Client: The target is an archaeal molybdopterin synthase sulfur carrier subunit: MEVVIKLHGDIREKAGTDTVKLPINENETVDTLLIRLSKRHPVVIEAILDPTTGELKPYFNILLNGRRIQQLRGIHTKLKDRDEIAIFPPVAGGLTDFEKR

The starting nanobody is: EVQLVESGGGLVQAGGSLRLSCAASGFTDDNYWSGWYRQAPGKQRVVVASIDPVGSTYYANSVKGRFTISRDNAKNTVYLQMNSLKPEDTAVYYCARRKIRFGPSKMSWGQGTQVTVSS

Co-folded model of the target and the binder:
């Protein structure tokens, strides 16, 4: 099983690529995908982690097949073969966790 | 339960060096962000250096080029090498760890170790 991660904006530029393909395990979730992504593409971790607190930057967005994960089961949303994950930095008009639309 | 114990603080003259250590117990995986914070009297606790699980480091501007964070996973220990110390580096230094995850996570703190830099 494999997923496609699309990186946008400053994340794409810092990572040096706009697309990452990752093999996934049965029962892989959005949360566990971060661990796999950080091992395969460490520069992506630098783009999404706040190095001063150890938290993910509070304003980046994750879409699963075009839907915000907050509209699904959040970080516990299960992934399946050929899912597409998009990771966006905040832009003018971007959303925070408290500004859901 | 995780416990963090700092050591290596003390009194040192300006221009001197110290090496702080942060030993951890109870950790069983290596997916942690680790950081060193300091708190000077009357000021807020602030980060001075950090290291993520893949070895990428961050330094506050006030310590760049003088401080080096490193990690020994076999000893479950994070270090802060502090060179060219200045009186303004005087503070209580705290180590901290946070599990990297998308959702909320709790910062784990050590008890702190005093560093005093005299002129």

Consultant: All structures and outcomes here are computed predictions, untested by experiment.

Client: Numbering each chain sequentially, the first step puts leucine in place of binder Phe102, a CDR3 residue touching target Leu34, Leu56, Ile62 and Ile75. Gain, loss or neutral?

Consultant: Neutral, as predicted, so the starting design remains the parent sequence, the one we build on. Leucine keeps those contacts and adds target Phe60, apparently an equivalent hydrophobic filling here.

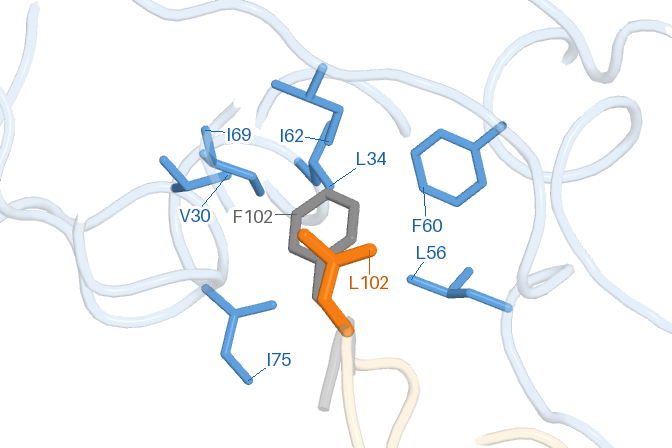
Leucine (orange) in place of binder Phe102 (gray), with target residues including Leu34, Leu56 and Phe60 in blue. In every panel, a dashed line is a polar contact in that particular model; the discussion ignores those that don't recur across predictions.

Client: Next comes phenylalanine in place of binder Pro53, in CDR2, which has no steady target contact. Is it true that binding suffers?

Consultant: False; predicted binding improves, and the substitution stays. The ring lies against target Ile35, Lys39 and Ile45, probably burying unused helical surface. Binder Asn31 gains a hydrogen bond to target Lys39, while binder Arg98 loses its salt bridge to target Glu55.

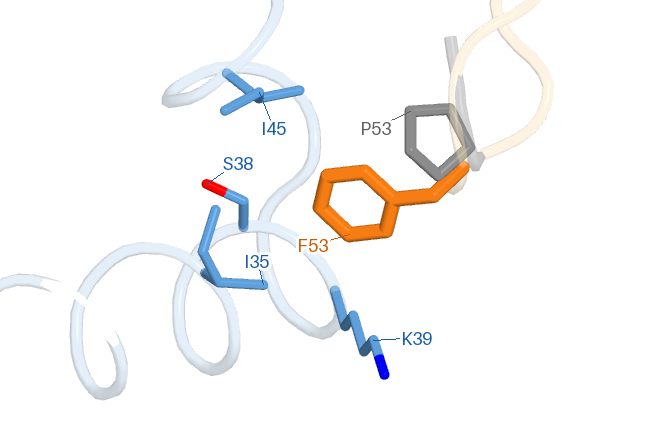
Phenylalanine in place of binder Pro53, beside target Ile35, Ser38, Lys39 and Ile45.

Client: Now the binder takes aspartate in place of Ser50 and leucine in place of Arg98. The originals hydrogen-bond to the target backbone at Pro51 and Thr53, respectively. How does it compare?

Consultant: Modelled binding is far worse, so both are dropped. No reliable pose emerges. Disrupted backbone bonds could be responsible, but neither substitution can be blamed individually.

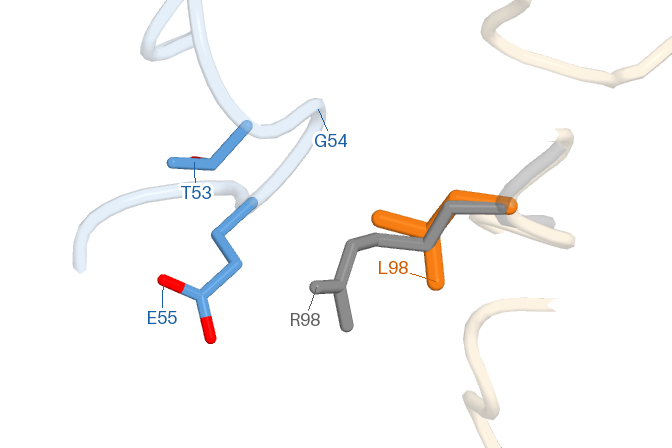
Leucine in place of binder Arg98, overlaid on the earlier pose beside target Thr53, Gly54 and Glu55.

Client: Any penalty from valine in place of binder Ile100, which touches target Leu56 from CDR3?

Consultant: None predicted, and no bonus either; the parent sequence stands. Valine touches target Ile45, Leu49 and Leu56, and binder Arg98 regains its salt bridge, without evident benefit.

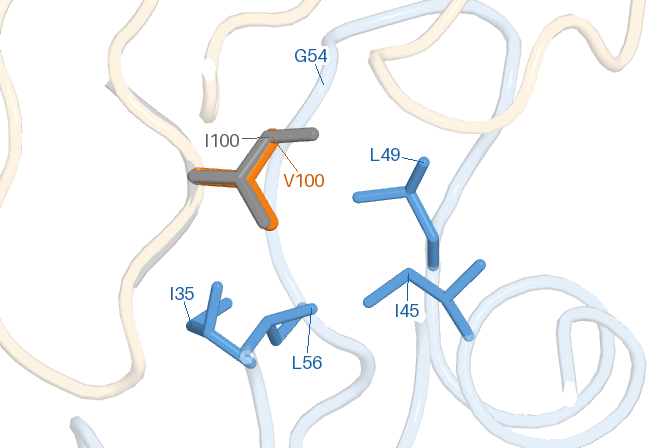
Valine in place of binder Ile100, near target Ile45, Leu49 and Leu56.

Client: We revisit leucine in place of binder Phe102, whose ring now touches target Asp31, Leu34, Ile48, Leu56 and Ile75. Tighter or looser?

Consultant: Tighter in the prediction, so leucine is kept. It nestles among target Val30, Leu34, Leu56, Ile62 and Ile75, and its backbone hydrogen-bonds to target Asp31. Binder Arg98 recovers its salt bridge. Since this substitution is neutral without binder Phe53, that ring may change how CDR3 settles.

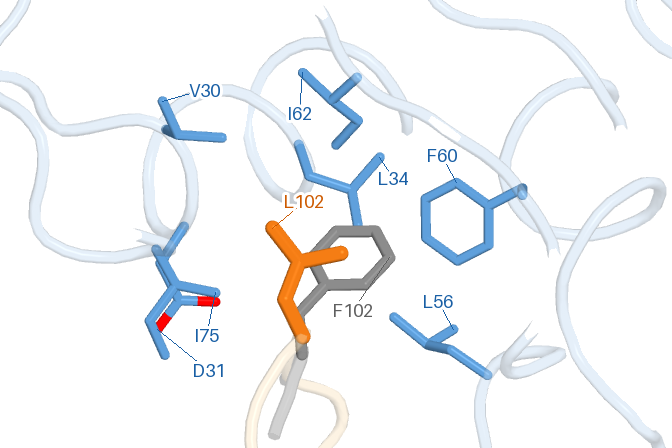
Leucine in place of binder Phe102, among target Val30, Asp31, Leu34, Leu56 and Ile75.

Client: How would you label lysine in place of binder Arg101, which only grazes target Asp31, Leu56, Ile75 and His76?

Consultant: A predicted loss, so arginine stays. Lysine brushes only target Leu56, and the backbone bond from binder Leu102 to target Asp31 disappears. Position 101 may influence how its neighbor sits.

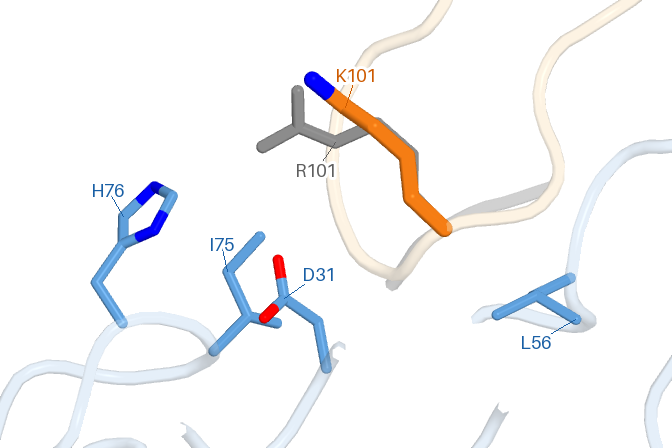
Lysine in place of binder Arg101, near target Asp31, Leu56, Ile75 and His76.

Client: This step puts threonine in place of that same Arg101 and phenylalanine in place of binder Leu102, which occupies the target's hydrophobic patch around Leu34. True or false: binding weakens?

Consultant: True, as modelled, and the pair is discarded. Threonine finds no steady partner; phenylalanine contacts the patch but lacks the backbone bond to target Asp31. That may matter, though the two effects cannot be separated here.

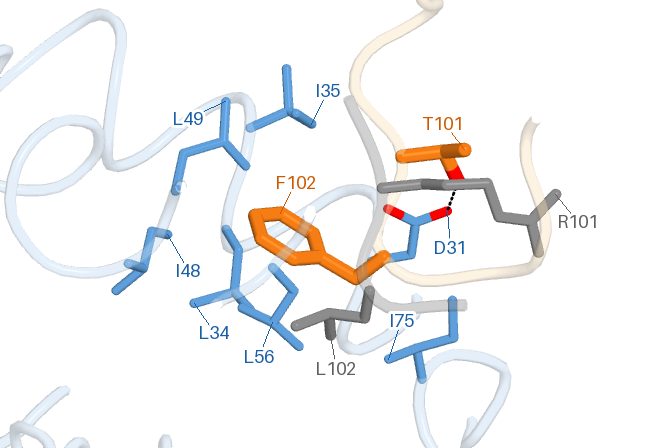
Threonine and phenylalanine in place of binder Arg101 and Leu102, near target Asp31, Leu34 and Leu56.

Client: Binder Ser50, in CDR2, hydrogen-bonds to the backbone of target Pro51. With tryptophan in its place, how does the design compare?

Consultant: It is predicted to bind far worse, and serine stays. There is no trustworthy pose to inspect, but the bulky ring probably cannot fit so close to the target loop.

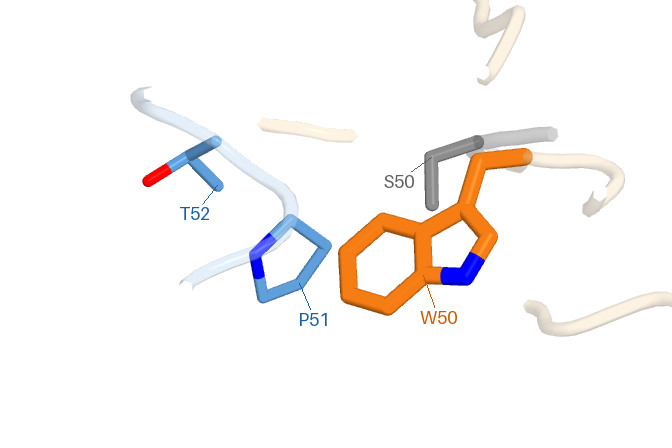
Tryptophan in place of binder Ser50, beside target Pro51 and Thr52.

Client: Back to valine in place of binder Ile100, which now touches target Ile35, Leu49 and Leu56. Any penalty?

Consultant: None; it is a predicted bonus and joins the parent sequence. Valine touches target Ile35, Ile45 and Leu49, while binder Arg101 gains a salt bridge to target Asp31. With binder Leu102 present, the smaller side chain may let CDR3 seat better.

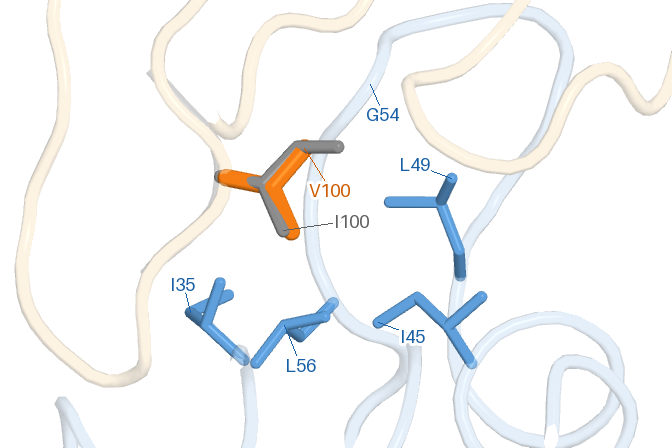
Valine in place of binder Ile100, near target Ile35, Ile45 and Leu49.

Client: Next are alanine in place of binder Ser34, a CDR1 residue without steady target contact, and threonine in place of binder Arg101, now paired with target Asp31. Tighter or looser?

Consultant: Tighter, by prediction, and both carry forward. Threonine trades the salt bridge for a hydrogen bond to the same aspartate, while alanine has no lasting contact. The compact polar link may help, or alanine may act within the nanobody; neither earns sole credit.

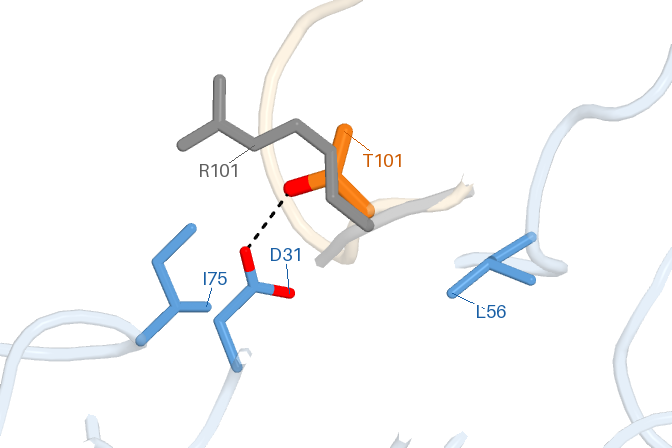
Threonine in place of binder Arg101, near target Asp31, Leu56 and Ile75.

Client: Gain, loss or neutral for leucine in place of binder Val100, currently against target Ile35 and Leu56?

Consultant: A computed loss, so valine remains. Leucine touches the same residues, but binder Thr101 loses its hydrogen bond and binder Leu102 loses contact with target Val30. The longer side chain plausibly displaces the loop.

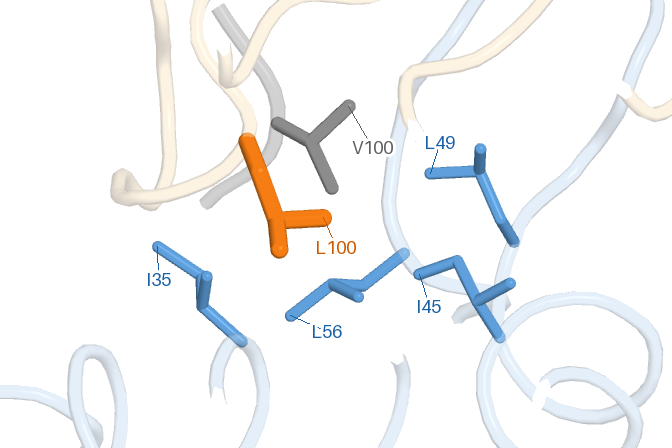
Leucine in place of binder Val100, near target Ile35 and Leu56.

Client: Binder Phe53 now covers target Ile35, Ser38, Lys39 and Ile45. True or false: isoleucine in its place weakens binding?

Consultant: True, in the prediction, so phenylalanine stays. Isoleucine retains only target Ile35 and Ile45, suggesting that the ring's breadth matters as well as its hydrophobicity.

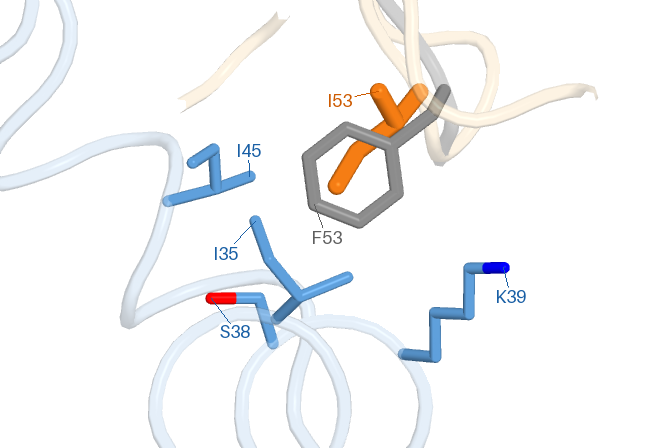
Isoleucine in place of binder Phe53, beside target Ile35, Ser38, Lys39 and Ile45.

Client: How does binding compare with asparagine in place of binder Leu102, which touches target Val30, Asp31, Leu34, Leu56 and Ile75?

Consultant: It is expected to be far worse, and leucine is retained. Asparagine keeps the backbone bond to target Asp31 and hydrogen-bonds to target His76, but leaves the hydrophobic patch. A polar amide apparently cannot compensate for that lost burial.

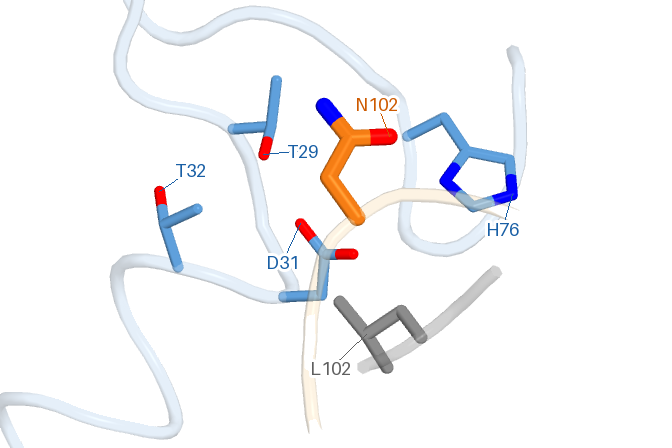
Asparagine in place of binder Leu102, with the old binder overlaid on the new pose near target Asp31 and His76.

Client: Any penalty from tryptophan in place of binder Thr101, which hydrogen-bonds to target Asp31?

Consultant: Yes, a large predicted penalty; threonine stays. Tryptophan spreads over target Leu34, Ile35, Ile45, Ile48, Leu49 and Leu56, but the hydrogen bond goes, and binder Val100 and Leu102 lose touch with target Leu56 and Val30, respectively. It probably crowds its neighbors out of position.

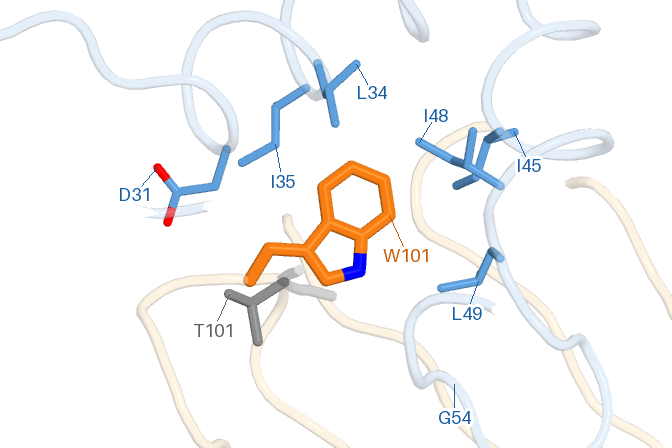
Tryptophan in place of binder Thr101, near target Asp31, Leu34, Ile45 and Ile48.

Client: Binder Asn31, in CDR1, touches target Ile35 and hydrogen-bonds to target Lys39. Tighter or looser with glutamate in its place?

Consultant: Looser, as modelled, so asparagine remains. Glutamate touches both residues and forms a salt bridge with the lysine, so the contacts do not explain the loss.

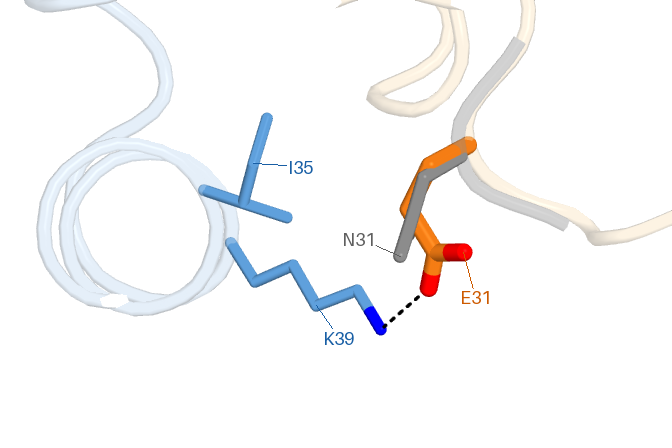
Glutamate in place of binder Asn31, beside target Ile35 and Lys39.

Client: How would you label phenylalanine alone in place of binder Leu102, which fills the hydrophobic patch and bonds through its backbone to target Asp31?

Consultant: A large predicted loss, leaving the parent sequence unchanged. The ring touches target Leu34, Leu56, Ile62 and Ile75, but loses Val30 and the Asp31 bond. Although the two side chains perform alike in the starting design, the altered loop seems to suit leucine much better.

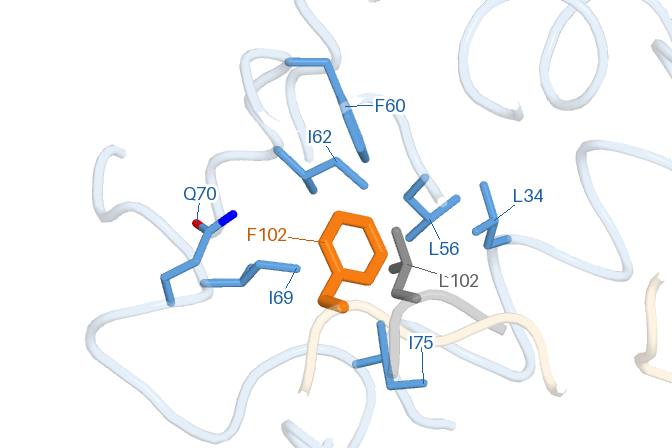
Phenylalanine in place of binder Leu102, among target Leu34, Leu56, Ile62 and Ile75.

Client: Which design is best overall?

Consultant: The one carrying Ala34, Phe53, Val100, Thr101 and Leu102, confidently posed and predicted to bind far better than the start: EVQLVESGGGLVQAGGSLRLSCAASGFTDDNYWAGWYRQAPGKQRVVVASIDFVGSTYYANSVKGRFTISRDNAKNTVYLQMNSLKPEDTAVYYCARRKVTLGPSKMSWGQGTQVTVSS

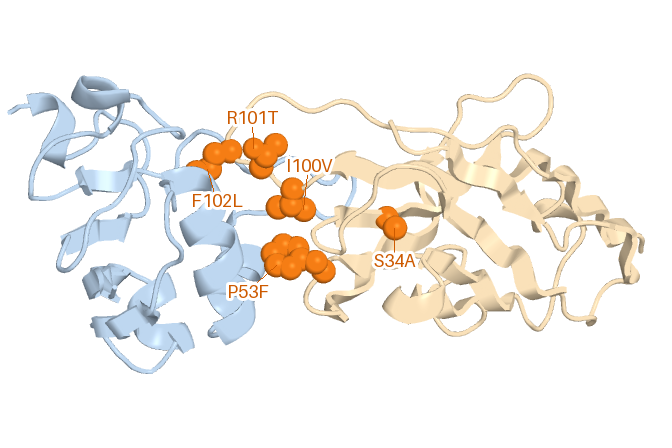
The final complex, with the target pale blue, the binder pale orange and side chains that differ from the start as orange spheres.

Client: What does this target want from a binder?

Consultant: The predictions favor well-sized hydrophobic side chains: a broad ring at binder 53 against the target helices, compact valine at 100, and leucine at 102 in the patch around target Leu34 and Leu56. The last two pay off only alongside other substitutions, so a neutral change can merit another try. Hydrogen bonds to target Asp31, from binder Thr101 and the Leu102 backbone, accompany the best fit.

They also favor keeping small, polar Ser50, which joins binder Trp33, Tyr37 and Arg98 in bonding to the target backbone from Pro51 to Thr53, although those three are not tested individually. On the binder, the predictions argue against tryptophan at 50 or 101, leucine at 100, glutamate at 31, and asparagine or a restored ring at 102. New contacts offer no guarantee, especially when they cost neighboring residues theirs.